Engineer: The target is a MORN repeat variant from Candidatus Izimaplasma bacterium HR2. The site lies mostly on strands, where aromatic side chains sit among charged ones.

The target sequence: MKLKGIDLIGEYTIKYFDDYLEILDENNNRIYYENSYDYWTKREYDECNNEIYFENSDKYWFRKEFDKNNNQIYFEDSDRFWIKREFDKNNNEIYYENSRGIIIGNRPKEVKQYTVAELEKLLNQKIEIIAES

The starting nanobody: QVQLQESGGGLVQAGGSLRLSCAASERFSYDYFMGWFRQAPGREREFLAQISRGSKYTYYAESVKDRTTISRDNAKNTVYLEMNNLNADDTGIYFCAAGAEWGVPSADGFDYWGQGTQVTVSS

The two are predicted to dock like this:
Amino acid sequence: MKLKGIDLIGEYTIKYFDDYLEILDENNNRIYYENSYDYWTKREYDECNNEIYFENSDKYWFRKEFDKNNNQIYFEDSDRFWIKREFDKNNNEIYYENSRGIIIGNRPKEVKQYTVAELEKLLNQKIEIIAES
Amino acid sequence: QVQLQESGGGLVQAGGSLRLSCAASERFSYDYFMGWFRQAPGREREFLAQISRGSKYTYYAESVKDRTTISRDNAKNTVYLEMNNLNADDTGIYFCAAGAEWGVPSADGFDYWGQGTQVTVSS
Repeated sequence: MKLKGIDLIGEYTIKYFDDYLEILDENNNRIYYENSYDYWTKREYDECNNEIYFENSDKYWFRKEFDKNNNQIYFEDSDRFWIKREFDKNNNEIYYENSRGIIIGNRPKEVKQYTVAELEKLLNQKIEIIAES
Repeated sequence: QVQLQESGGGLVQAGGSLRLSCAASERFSYDYFMGWFRQAPGREREFLAQISRGSKYTYYAESVKDRTTISRDNAKNTVYLEMNNLNADDTGIYFCAAGAEWGVPSADGFDYWGQGTQVTVSS
């Protein structure tokens, strides 16, 4: 049977069941599901096997972004919903915000650092750093 | 800890209807897709329906889609299941469930579960 929601390229494994099938990539991530009732889903993964994209036969989709420690820092879907998260060095969630107005936690303050030259360019004038009394 | 609590179960006459409710915590209602399952005596849990965070997307098991409606009221943090034209095969424990990701219509896609509410259909 032709697949309803995906054109396959590359290496994959197909698993058949009584009323659905699954297709796995070479890392055993499920990239496709299809049942006998015209419902399908497809998924994409990054190099760390995090799910970064989902779509189904009803055209619902979501996408995700991850930080370098594989924490999910962003989610957005076709229902106009999004989530933003921030994590500390120990992978504890320290900030959560969503499109429905829920905010939990506080963002750490960032102190921006400039060289004297950079600050002079920004201000378009010469400056002198003096000691505070 | 996320909490789910079903209500609205009990004894129903064959041919009748049920309306179940699932109360969820504030964060749970905003963060998760919601679903309903049931478990008849001696059987595995069976997927019934699922609904997206914004209620725009729903999916129903083929066996019940003609007589079943899932809905949610995010202001009340509540998810509902309405099922009409009940018969004896609808007897079982009904579970509310929540998952982080919309996915395949199976229990594997759901992370949090209520304790369940018994529905018994008399003939």

Analyst: All effects on binding are estimated from modeled structures, and neither has been tested experimentally. Numbering is sequential along each chain, and mutations are always in the nanobody.

Engineer: What happens with Arg27Tyr in CDR1 and Arg53Trp in CDR2?

Analyst: Predicted affinity falls, so the starting nanobody remains the working design. Arg27 forms a salt bridge with target Glu93 and touches target Ile104, though it lies near the like-charged target Arg85. Arg53 rests against target Phe75 and Phe81. The variant has no reliable pose, but tyrosine cannot supply that salt bridge, which may contribute.

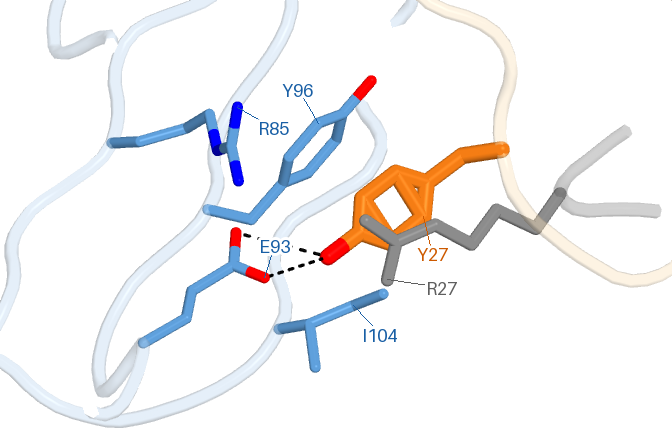
Arg27Tyr near target Arg85, Glu93, Tyr96 and Ile104, with the old side chain gray, the new one orange and target residues blue. These views use one predicted model apiece and draw its polar contacts as dashes; the discussion ignores those that don't recur across predictions.

Engineer: And Tyr57Phe in CDR2 with Pro105Phe in CDR3?

Analyst: This pair comes out ahead in the prediction and becomes the working design. Without its hydroxyl, residue 57 loses a hydrogen bond to target Ser78, but still packs against target Tyr60 and Asp79 and adds Lys59. Phe105 keeps proline's contact with target Tyr39 and gives up target Tyr33.

Elsewhere, binder Tyr30 gains target Phe81, and binder Phe33 gains target Phe62 and Phe75. Binder Gly54 loses its backbone hydrogen bond to target Asp79, while binder Glu101 no longer packs against target Lys64 or sits near the like-charged target Glu51. Broader aromatic packing may explain the gain, though neither mutation can be credited alone.

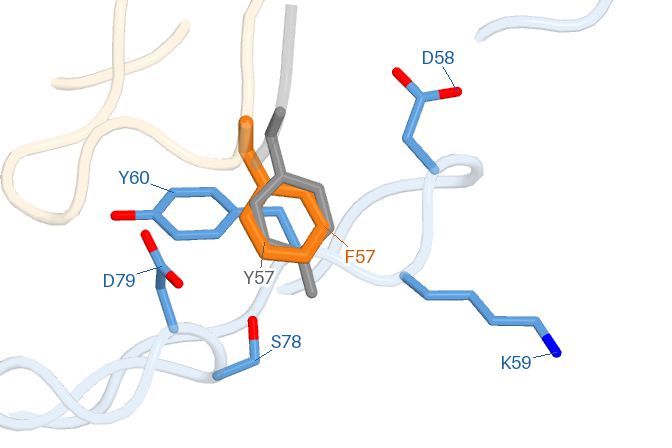
Tyr57Phe beside target Lys59, Tyr60, Ser78 and Asp79.

Engineer: What about Phe57Leu and Phe105His at those same positions?

Analyst: Predicted affinity decreases sharply, and both phenylalanines stay. No convincing complex emerges. Leucine lacks the flat ring that lies against target Tyr60, and histidine offers target Tyr39 a smaller, more polar partner, so either could weaken the packing.

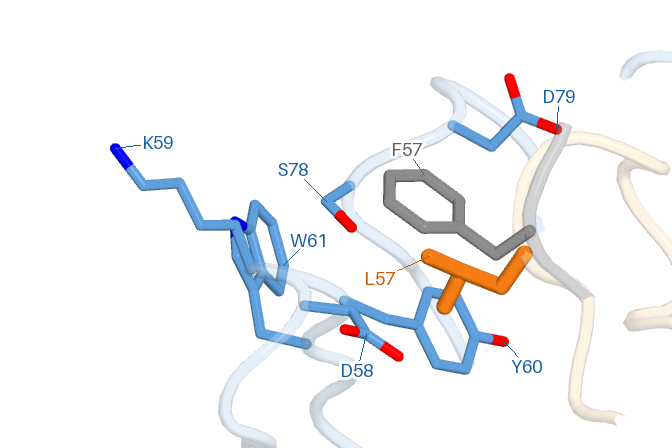
Phe57Leu laid onto the earlier pose, near target Lys59, Tyr60 and Asp79.

Engineer: How does Thr58Lys in CDR2 fare with Val104Pro in CDR3?

Analyst: Predicted affinity rises, and both mutations join the working design. Before and after, residue 58 only grazes target Asp58, as residue 104 does target Arg30. Binder Gly103 loses a backbone hydrogen bond to that arginine, so the contacts do not explain the gain. Lysine might complement the nearby negative charge, or proline might stiffen the loop.

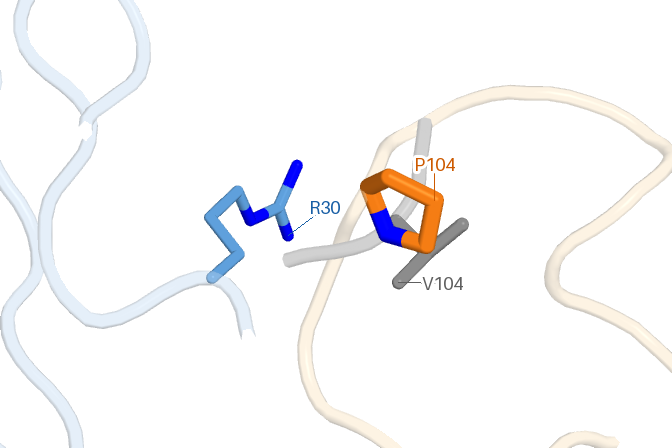
Val104Pro beside target Arg30.

Engineer: The next step pairs Gly54Arg in CDR2 with Ala100Asp in CDR3. What follows?

Analyst: It is far inferior by the score and is dropped. Gly54 lightly touches target Asp77, Asp79 and Phe81, and Ala100 just reaches target Lys64. The variant cannot be placed with confidence. Arginine might seem suited to those aspartates, but this spot may need glycine's small size or backbone freedom.

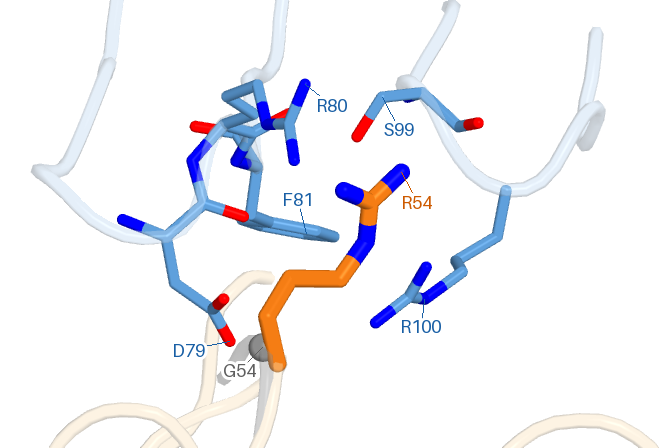
Gly54Arg overlaid on the earlier pose, near target Asp79, Arg80, Phe81 and Arg100.

Engineer: Suppose Ala100Asp comes with Trp102Leu, also in CDR3?

Analyst: That comes out behind in the prediction, so neither is kept. Trp102 packs against target Phe54, Tyr60 and Phe62, with a hydrogen bond to target Tyr39 and a backbone one to target Arg43. Leucine retains target Phe54 and Tyr60 and makes a backbone hydrogen bond to Tyr39, but loses the other partners. Asp100 finds no steady contact.

Other contacts shift too: binder Asp31 gains a salt bridge to target Arg85, binder Phe33 loses target Phe75, and binder Tyr59 moves its hydrogen bond from target Asn35 to Asn56. Leucine plausibly covers this aromatic patch less fully than tryptophan.

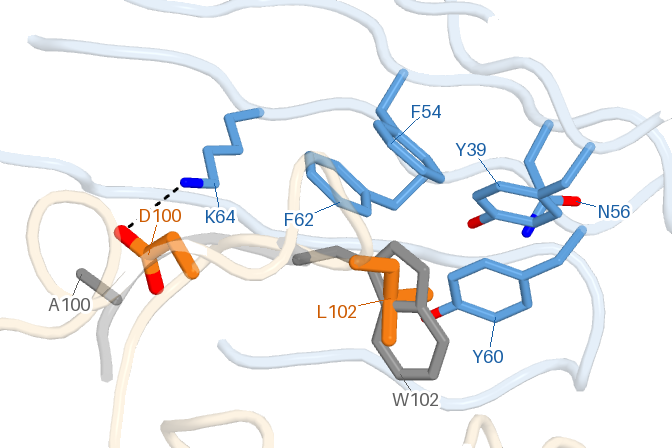
Trp102Leu and Ala100Asp with target Tyr39, Phe54, Tyr60, Phe62 and Lys64.

Engineer: And Gly54Arg together with Trp102Leu?

Analyst: Predicted affinity falls steeply, leaving the working design unchanged. The pair adds bulk beside target Asp79 and removes the large ring against target Phe54, Tyr60 and Phe62. Leu102 still allows a pose when paired with Asp100, whereas here none is dependable, which casts suspicion on Arg54.

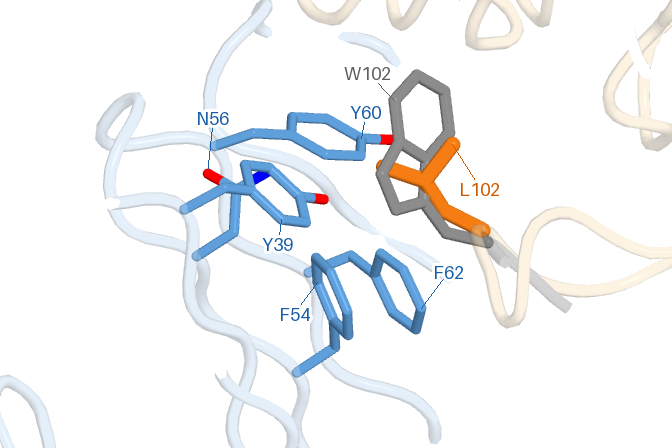
Trp102Leu placed on the earlier pose, among target Tyr39, Phe54, Tyr60 and Phe62.

Engineer: What do Tyr30Asp in CDR1 and Arg53His in CDR2 do?

Analyst: They come out far behind in the prediction and are set aside. Tyr30 lies against target Phe81, Arg100 and Ile102, while Arg53 spans target Phe75 and Phe81. The new contacts are uncertain. A short, charged aspartate probably suits that partly hydrophobic surface poorly, and histidine lacks the reach and steady positive charge that suit arginine to aromatic faces.

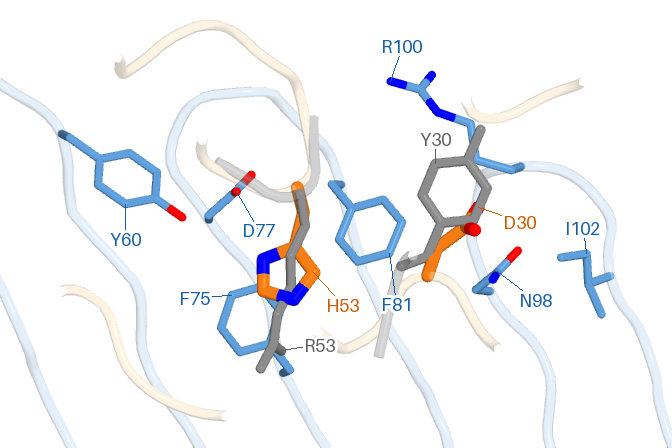
Tyr30Asp and Arg53His laid onto the earlier pose, near target Phe75, Phe81, Arg100 and Ile102.

Engineer: How about Tyr30Ser with the reversion Phe57Tyr?

Analyst: Predicted affinity is about level, and the working design stands. Ser30 keeps contact with target Phe81 and hydrogen-bonds to target Arg100, but loses target Ile102. Tyr57 keeps phenylalanine's partners and adds target Ser78. Binder Asp31 gains a salt bridge to target Arg85, and binder Arg53 a backbone hydrogen bond to target Arg100, although binder Arg72 now sits near that same positive residue. New polar contacts may offset the lost packing.

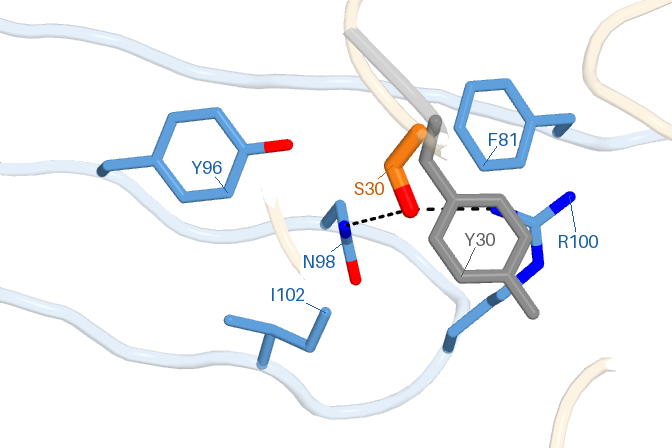
Tyr30Ser with target Phe81, Arg100 and Ile102.

Engineer: What comes of Glu26Gln in CDR1 plus Phe105Leu in CDR3?

Analyst: A large decrease in predicted affinity, so neither carries forward. Glu26 touches target Ile102, and Phe105 meets target Tyr39. One mutation removes a charge and the other an aromatic ring, but without a trustworthy pose the cause stays open.

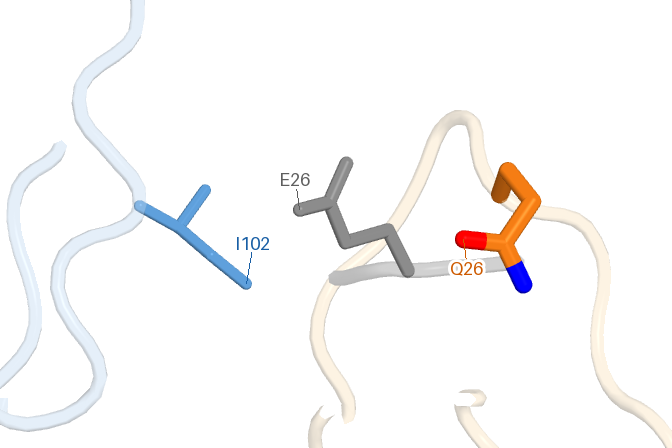
Glu26Gln overlaid on the earlier pose, beside target Ile102.

Engineer: And Gly54Arg with Glu101Tyr in CDR3?

Analyst: By the score, this step is far inferior and is discarded. Glu101 only brushes target Arg43, and Gly54 sits at the edge of target Asp79 and Phe81. As with the other Arg54 variants, no clear pose emerges. That pattern suggests arginine fits badly here, though it never appears alone.

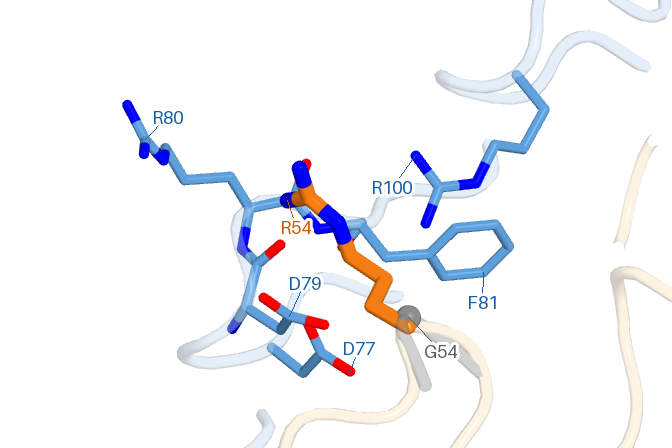
Gly54Arg placed on the earlier pose, near target Asp77, Asp79, Phe81 and Arg100.

Engineer: What is the result of Phe33Tyr in CDR1 with Phe105Lys?

Analyst: Predicted affinity falls a long way, and the phenylalanines are retained. Phe33 nestles among target Tyr60, Phe62 and Phe75, where an added hydroxyl could be costly to bury. Lysine replaces the ring against target Tyr39 with a flexible, charged chain. Either might be responsible, since the variant's placement is unresolved.

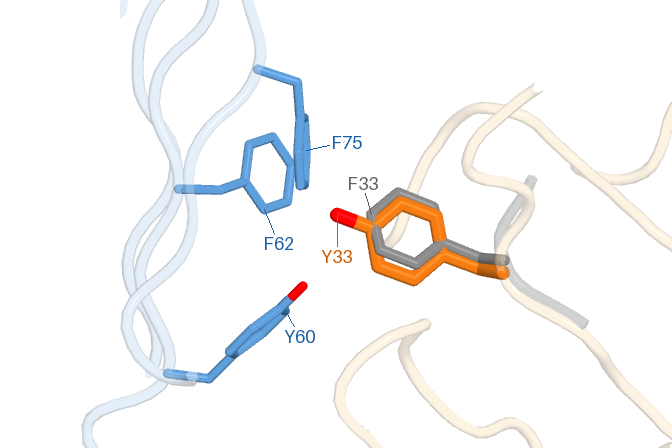
Phe33Tyr laid onto the earlier pose, among target Tyr60, Phe62 and Phe75.

Engineer: How does Arg27Ser do alongside the reversion Pro104Val?

Analyst: The pair lands far behind in the prediction and is not adopted. In the working design, Arg27 bridges to target Glu93 and lies against target Tyr96, while Pro104 skims target Arg30. There is no reliable new pose. Valine is compatible with the earlier complexes, so losing arginine's charge and reach seems the likelier problem.

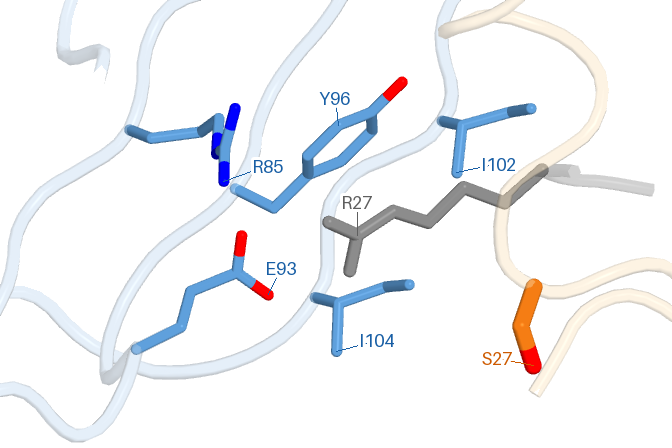
Arg27Ser overlaid on the earlier pose, near target Arg85, Glu93 and Tyr96.

Engineer: What about Arg53Ile and Trp102Ala?

Analyst: Predicted affinity decreases greatly, so the working design holds. Alanine can hardly replace tryptophan's packing against target Phe54, Tyr60 and Phe62, and isoleucine presents no positive charge to target Phe75 and Phe81. Weakening both patches may be why no credible complex appears.

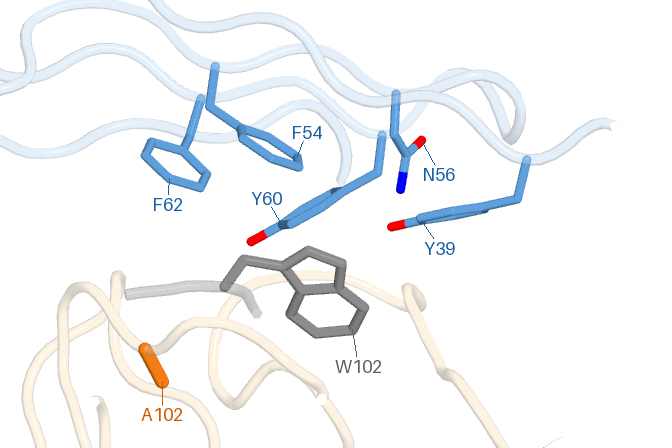
Trp102Ala placed on the earlier pose, with target Tyr39, Phe54, Tyr60 and Phe62.

Engineer: And Phe33Trp with Ser55His in CDR2?

Analyst: The variant is much inferior by the score and is left behind. Its pose is uncertain, but tryptophan may crowd the space Phe33 occupies among target Tyr60, Phe62 and Phe75. Ser55 makes only glancing contact with target Asp79, though a bulkier histidine could also disturb the loop.

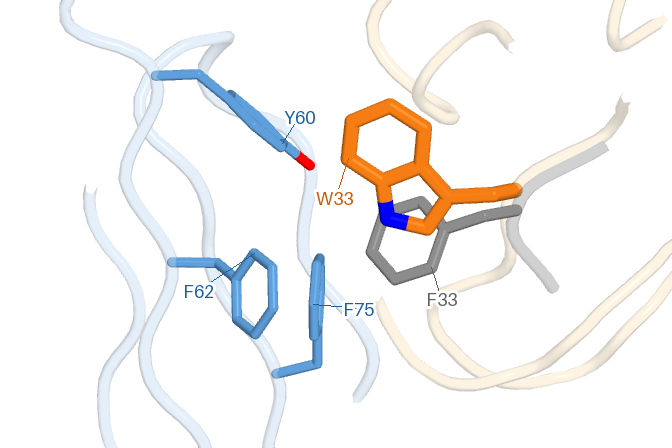
Phe33Trp laid onto the earlier pose, against target Tyr60, Phe62 and Phe75.

Engineer: What happens when Phe33Ala accompanies Arg53His?

Analyst: Predicted affinity falls heavily, and neither mutation is kept. The nanobody adopts a different pose. Ala33 has no steady contact, and residue 53 leaves target Phe75 and Phe81 for target Phe54 and Tyr60. This suggests that one or both original side chains help set the orientation.

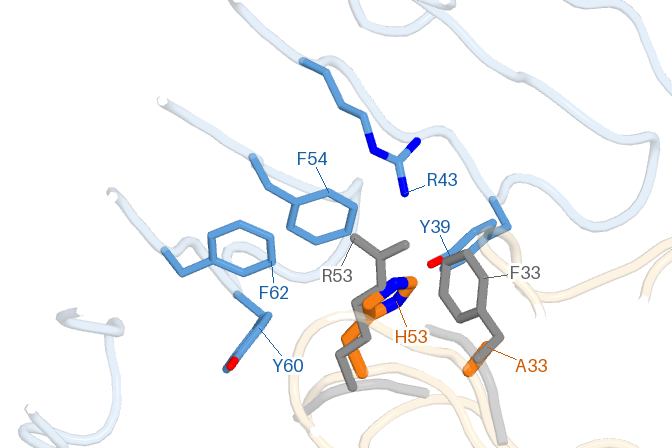
Arg53His and Phe33Ala, with the old binder laid onto the new pose near target Phe54, Tyr60 and Phe62.

Engineer: Which design is best overall?

Analyst: The one carrying Tyr57Phe, Thr58Lys, Val104Pro and Pro105Phe. It comes out far ahead of the start in the prediction, with moderate confidence in its modeled interface.

Its sequence: QVQLQESGGGLVQAGGSLRLSCAASERFSYDYFMGWFRQAPGREREFLAQISRGSKFKYYAESVKDRTTISRDNAKNTVYLEMNNLNADDTGIYFCAAGAEWGPFSADGFDYWGQGTQVTVSS

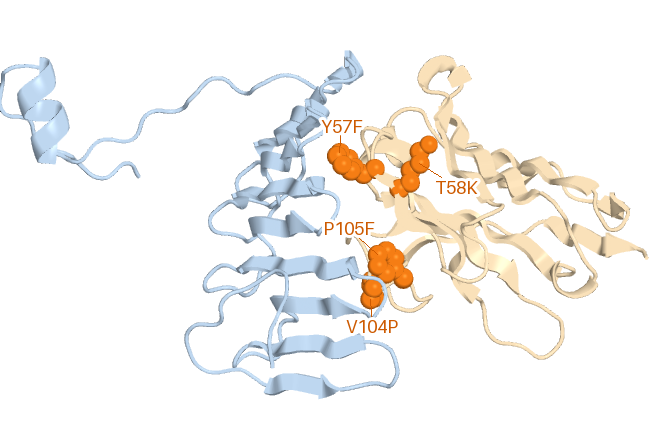
The whole final complex, with the target pale blue, the binder pale orange and side chains that differ from the start as orange spheres.

Engineer: So what does this target want from a binder?

Analyst: The predictions favor rings against its aromatic strands: binder Phe33 and Trp102 around target Tyr60 and Phe62, phenylalanine or tyrosine at 57, and Phe105 against target Tyr39. They also favor keeping binder Arg53 across target Phe75 and Phe81, and binder Arg27 paired with target Glu93. Binder Asp31 and Tyr59 add hydrogen bonds to target Tyr96 and Asn35. At the binder's margins, Lys58 and Pro104 are favored together, and position 30 accepts serine, at least alongside Tyr57.

The predictions argue against arginine at binder position 54, resizing Phe33, shrinking Trp102, replacing Arg27 or Arg53, and putting histidine, leucine or lysine at 105. Because every step changes a pair of residues, each single-position preference remains an inference.